A tryptophan near the end of the chain marks this site on a bacterial DUF2262 domain-containing protein. It sits in the last of several strands that, with their neighboring loops, form a surface dotted with acidic and aromatic side chains.

The target sequence: MSNIIYNEHEEAYELPYKLWDGMTTVRFYTENEETIIKNLSDIAVKLARLDGGRNTLAAMLIDDGFYEGGNADALAKGMKLRNVYVDIDDEETVVCFETGTEDGYMEGFVHVELFGELFEITGWAD

The binder is a nanobody (VHH), which starts as: EVQLQASGGGLVQAGGSLRLSCAASRSMESFYISGWYRQAPGKQRELVASINSGGSTYYPDSVKGRFAISRDNAENTVYLQMNSLKPEDTAVYYCNTALEGRRRFWGQGTQVTVSS

Modelled complex:
Amino acid sequence: MSNIIYNEHEEAYELPYKLWDGMTTVRFYTENEETIIKNLSDIAVKLARLDGGRNTLAAMLIDDGFYEGGNADALAKGMKLRNVYVDIDDEETVVCFETGTEDGYMEGFVHVELFGELFEITGWAD
Amino acid sequence: EVQLQASGGGLVQAGGSLRLSCAASRSMESFYISGWYRQAPGKQRELVASINSGGSTYYPDSVKGRFAISRDNAENTVYLQMNSLKPEDTAVYYCNTALEGRRRFWGQGTQVTVSS
Repeated sequence: MSNIIYNEHEEAYELPYKLWDGMTTVRFYTENEETIIKNLSDIAVKLARLDGGRNTLAAMLIDDGFYEGGNADALAKGMKLRNVYVDIDDEETVVCFETGTEDGYMEGFVHVELFGELFEITGWAD
Repeated sequence: EVQLQASGGGLVQAGGSLRLSCAASRSMESFYISGWYRQAPGKQRELVASINSGGSTYYPDSVKGRFAISRDNAENTVYLQMNSLKPEDTAVYYCNTALEGRRRFWGQGTQVTVSS
């Protein structure tokens, strides 16, 4: 709350947030800060699921053929978050993000969405 | 802002085909990823196809081999070719697109009804 800053260039609210042992800028595309506050409990639950979900995502990426190495632990350690944002509808929040490695393991980043409790990989981002 | 116009839905018999179109108000060169989703009554919305700026596609198992997404940058349009349609494909179909680092922009849905 006190750390939420509106970024006029990005036309989004931004919150520094610790995810996967690093500081990430989480963006919110909404009319006003009050919409974030109203949904804060659901947002926090989903960001906690993202933070705790790195190994699950690595296994999913292997199962879906986005990485051929077969070593989920090594993949998870190298995975980075990119473009983390929360889209807020009146009734639902969706945490959207990209994950991948900078070199060596994955050919690029994949786009992932978190609507409820489970991640949905939605394809190569680039 | 991006405005999207989806069209091409309709009634078709099982085994048939439909082609959905999603026309964008902005050049497709600025699009990062585009997708088609569907939602049946009482069910959660689900992805059925995506295509990124480089042309790489992704499909869930439920439609893989039957559906094909494509993009025509000259026409600013994303297409969904749906073949071998089944009654369980009945849903409202939505397209979306995203610019890098921004939320998805959604089009209005188009109804697809597959009769047995």

Every structure and outcome here is computed, so the rankings reflect predicted interfaces and not measured affinities. Each design makes one edit to the reference, meaning the best design so far. Residues are numbered sequentially along each chain, not by an antibody scheme.

## Tryptophan at 52

What does N52W, in the binder's CDR2, do to the starting design? It ranks far lower. N52 hydrogen bonds to the backbone of the target's tryptophan, W124, and after the edit the nanobody can no longer be placed on the target with confidence. A small amide suits a close approach to a backbone, and a bulky indole probably cannot fit in its place.

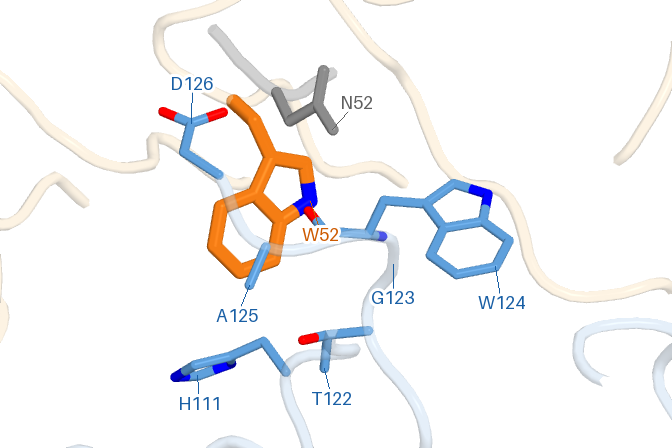
N52W is shown with the old side chain in gray, the new one in orange and target residues, including G123, W124 and D126, in blue. Each close-up shows one of several predicted models, with close polar atoms joined by dashes; a bond that most other predictions lack is treated as absent in the text.

## Leucine at 32

How does Y32L fare in CDR1? It is predicted to weaken binding greatly. The binder's Y32 hydrogen bonds to target R82 and E98 and rests against A125, whereas the leucine version has no reliable docked position. Leucine remains hydrophobic but gives up both the ring and the hydroxyl, and either loss could matter.

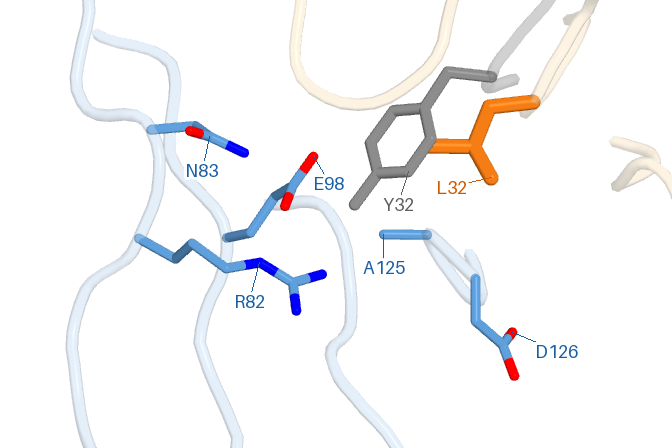
Y32L is shown near target R82, E98 and A125.

## Tyrosine at 104

What happens when R104Y puts an aromatic ring in CDR3? The design ranks far below the reference. R104 forms a salt bridge with target E113, and with tyrosine the model finds no convincing complex. Tyrosine can donate a hydrogen bond, but it lacks the positive charge that this acidic patch seems to favor.

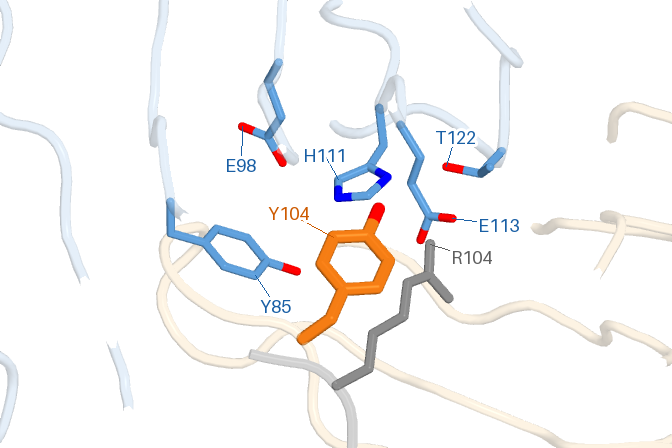
R104Y appears alongside target Y85, H111 and E113.

## Tryptophan at 53

What comes of enlarging a CDR2 serine with S53W? Predicted binding weakens sharply. S53 has no consistent contact with the target, yet replacing it leaves the nanobody's placement uncertain. No lost contact explains this, though such a large ring might crowd the target or disturb the loop carrying the binder's N52.

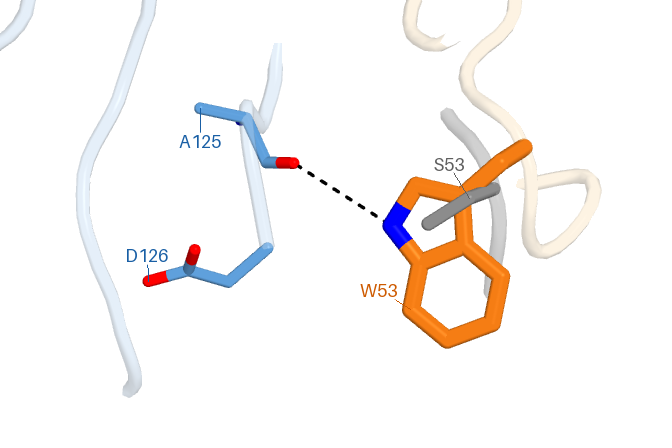
S53W is drawn with target A125 and D126.

## Phenylalanine at 32

What if CDR1 keeps its ring and drops only the hydroxyl, as in Y32F? This design also ranks far lower, with no dependable binding arrangement. Phenylalanine could in principle still lie against target A125, but it cannot make the tyrosine's hydrogen bonds to R82 and E98. Together with Y32L, this suggests that hydrophobic contact alone is not enough here.

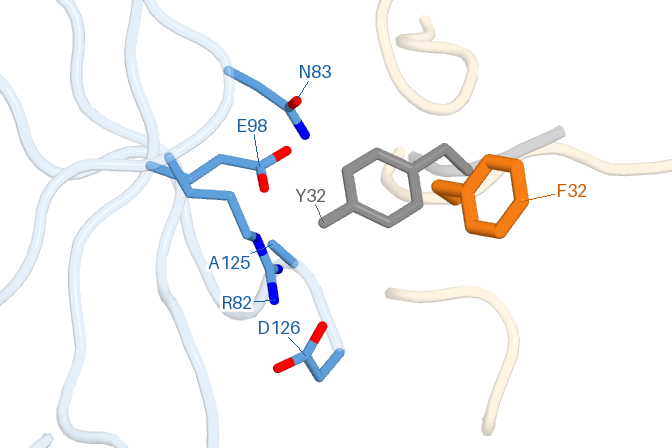
Y32F is shown among target R82, E98 and A125.

## Arginine at 50

How does S50R, a new positive charge in CDR2, compare? It falls far lower in the ranking. The serine hydrogen bonds to the backbone of target T122, while the arginine design cannot be docked confidently. An acidic target does not necessarily welcome arginine everywhere, and this spot probably has room only for something short.

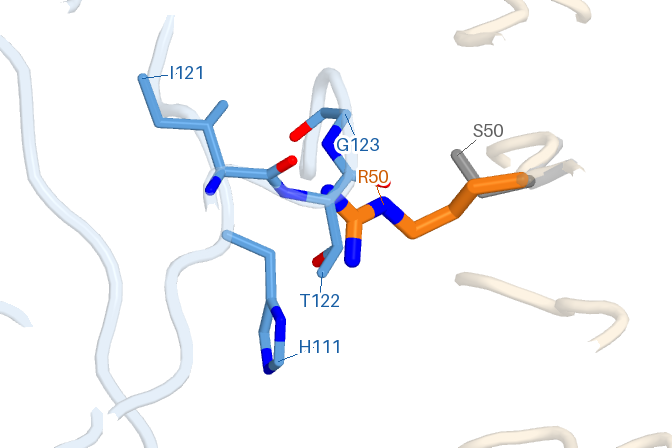
S50R is laid onto the reference's pose, beside target H111, T122 and G123.

## Methionine at 104

What does R104M, with its long, flexible side chain, do in CDR3? It is predicted to weaken binding by a wide margin. Methionine cannot reproduce the salt bridge to target E113, and no trustworthy complex emerges. Two differently shaped neutral residues now give the same result, which points to arginine's charged tip as the missing feature.

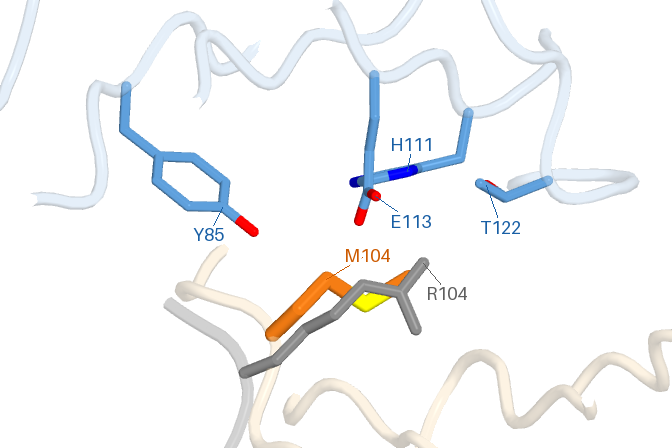
R104M is drawn near target Y85, H111 and E113.

## Glutamine at 52

Where does N52Q land, keeping the CDR2 amide but adding one carbon? It ranks far lower than the reference. Where asparagine bonds to the backbone of target W124, glutamine leaves the whole binding geometry in doubt. Since the chemical group is unchanged, reach is the likely issue, and both glutamine and tryptophan may simply extend too far.

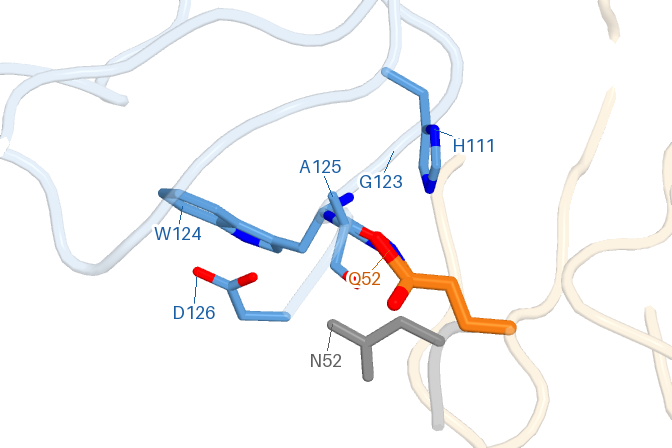
N52Q appears with target G123, W124, A125 and D126.

## Isoleucine at 28

What is the effect of M28I in CDR1? The design ranks higher and becomes the reference. Neither methionine nor isoleucine makes a lasting contact with the target, although elsewhere the binder's Y58 gains packing against target I121. The branched side chain may help settle CDR1, but the contacts offer no direct explanation.

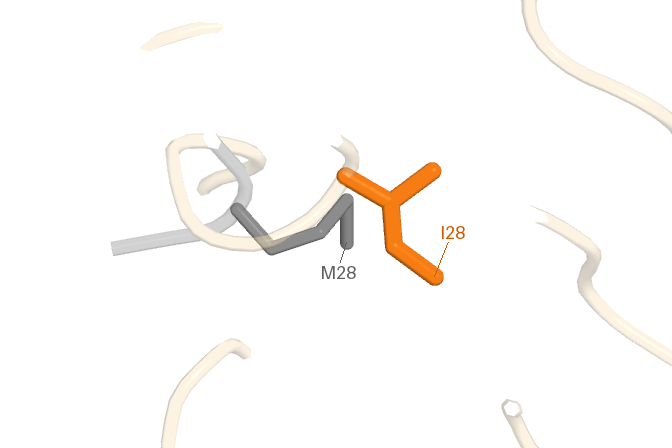
M28I is shown with no target residue close enough to draw.

## Leucine at 33

With I28 in place, how does I33L, also in CDR1, fare? It is predicted to strengthen binding and is carried forward. Both isomers lie against target H111, and the binder's R104 now adds a salt bridge to target D87. Moving the branch point may let the surfaces seat differently, so that the benefit shows up in another loop.

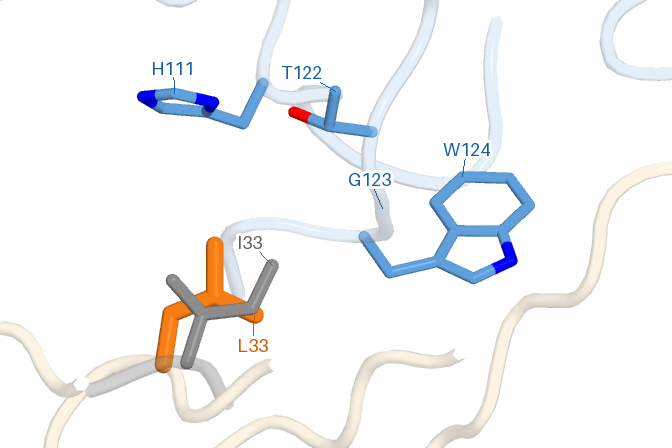
I33L is drawn beside target H111, T122 and W124.

## Asparagine at 101

What happens when G101N gives a CDR3 glycine a side chain? It ranks higher, and the edit joins M28I and I33L in the reference. G101 has a backbone hydrogen bond to target Y29 in the starting design, but no persistent contact by this stage. N101 restores that bond. The binder's R45 also gains a salt bridge to target E113, and its R102 packs against target Y85.

Because the bond to Y29 uses the binder's backbone, asparagine may act by restricting a loop that glycine leaves flexible.

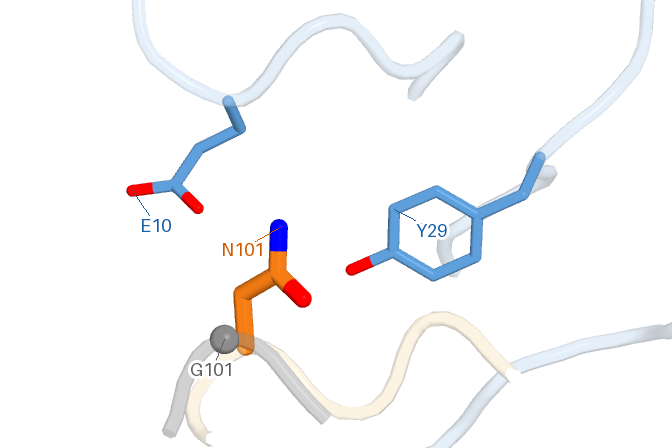
G101N is shown with target E10 and Y29.

## Glutamine at 58

How does trading a CDR2 ring for an amide with Y58Q play out? The design ranks far lower. Y58 lies against target F66, I121, T122 and G123, and glutamine keeps all of these except I121. Elsewhere, binder Q44 and S56 lose their packing on target F115 and W124, respectively, and R45 loses its salt bridge to E113.

New contacts from binder Y32, Y37 and R104, to target E98, F115 and C96 in turn, do not make up the difference. The broad, rigid ring probably holds the interface in position better than a slender polar chain can.

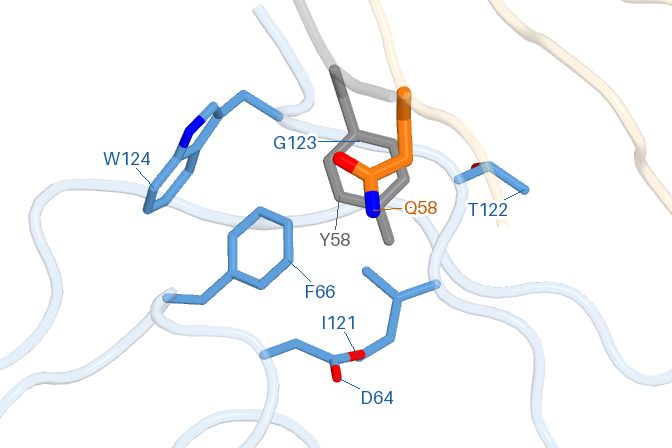
Y58Q appears next to target F66, I121, T122 and G123.

## Tyrosine at 104, in a new setting

What does R104Y do now that the reference carries three edits? Again it is predicted to weaken binding greatly. Here R104 rests on target Y85 and forms salt bridges with both D87 and E113, while the tyrosine design has no credible placement. A ring might supply the packing, but it cannot balance the charge of either carboxylate.

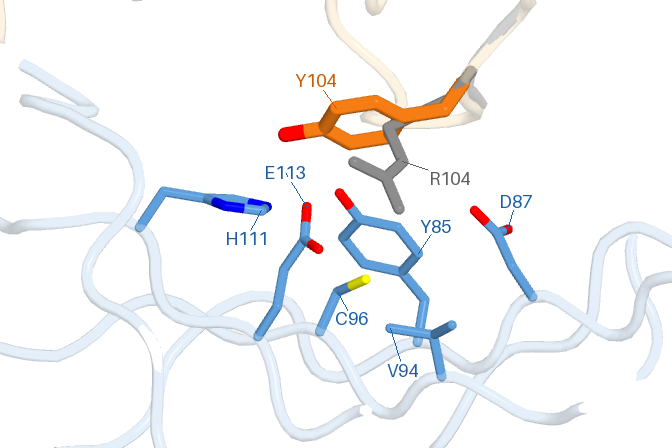
R104Y is laid onto the reference's pose, near target Y85, D87 and E113.

## Glutamate at 32

What follows when Y32E brings a negative charge to CDR1? It ranks far below the reference. At this stage, Y32 packs against target A125 and hydrogen bonds to its backbone. Glutamate instead lands near target E98 and D126, where repulsion is likely.

The binder's N52 and S53 gain contacts with D126, but N101 loses its bond to target Y29. Binder R102 also loses its packing on target N83, although it escapes the like charge of R82.

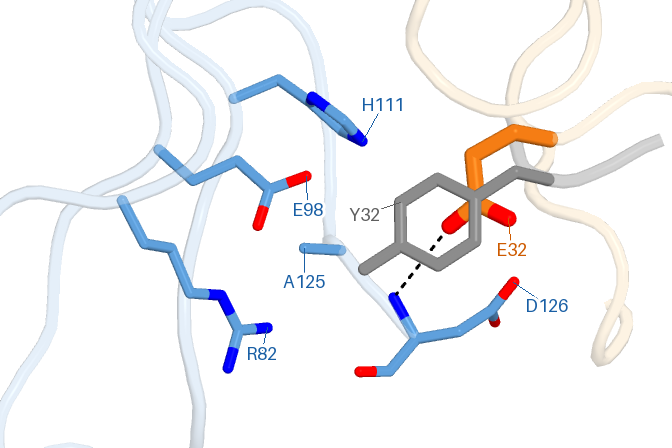
Y32E is shown among target R82, E98, A125 and D126.

## Aspartate at 32

How does the shorter acid of Y32D compare? Predicted binding is far weaker than the reference's. Aspartate gives up the tyrosine's contacts with target A125 and only grazes D126. Binder R102 again moves clear of target R82, but R45 loses its salt bridge to E113 and N101 its bond to Y29. Across all four replacements at this position, the likeliest reading is that it needs a ring and a hydroxyl together.

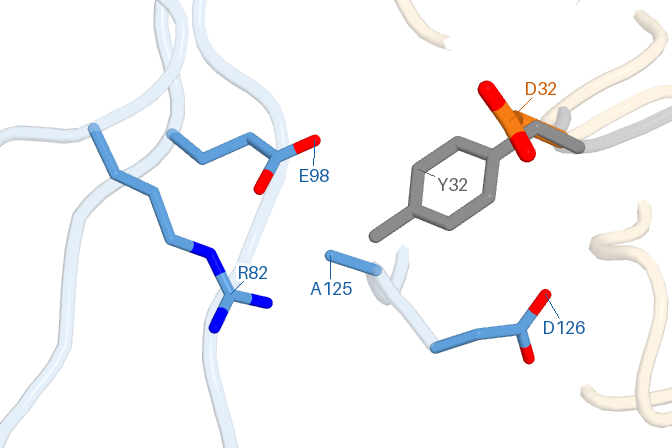
Y32D is drawn with target R82, E98, A125 and D126.

## What the predictions favor

The best design overall is M28I+I33L+G101N, which ranks far higher than the start and has a confidently predicted interface.

Its sequence: EVQLQASGGGLVQAGGSLRLSCAASRSIESFYLSGWYRQAPGKQRELVASINSGGSTYYPDSVKGRFAISRDNAENTVYLQMNSLKPEDTAVYYCNTALENRRRFWGQGTQVTVSS

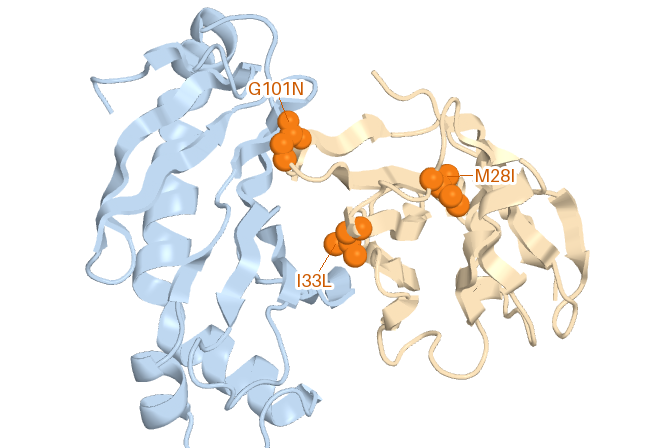
The final complex shows the target in pale blue and the binder in pale orange, with the side chains changed by M28I+I33L+G101N as orange spheres.

Along the target's last strand, the predictions favor small polar side chains that meet the backbone: binder S50 at target T122, and N52 at W124 and D126. Tyrosine is preferred on either side, with binder Y58 spanning target F66 and I121 to G123, and Y32 both packing on and bonding to A125.

The acidic pair D87 and E113 calls for positive charge, supplied by binder R104 and joined at E113 by R45. The framework also contributes through Y37, Q44 and L47, and CDR3 through R102 and R103, though these positions, like R45, are untested.

The predicted gains come from modest edits around these contacts: isoleucine at binder position 28, leucine at 33 against target H111, and asparagine at 101 beside Y29. The predictions argue against enlarging binder positions 50, 52 or 53, removing the charge at 104, swapping the ring at 58 for an amide, or giving position 32 an acidic or purely hydrophobic side chain.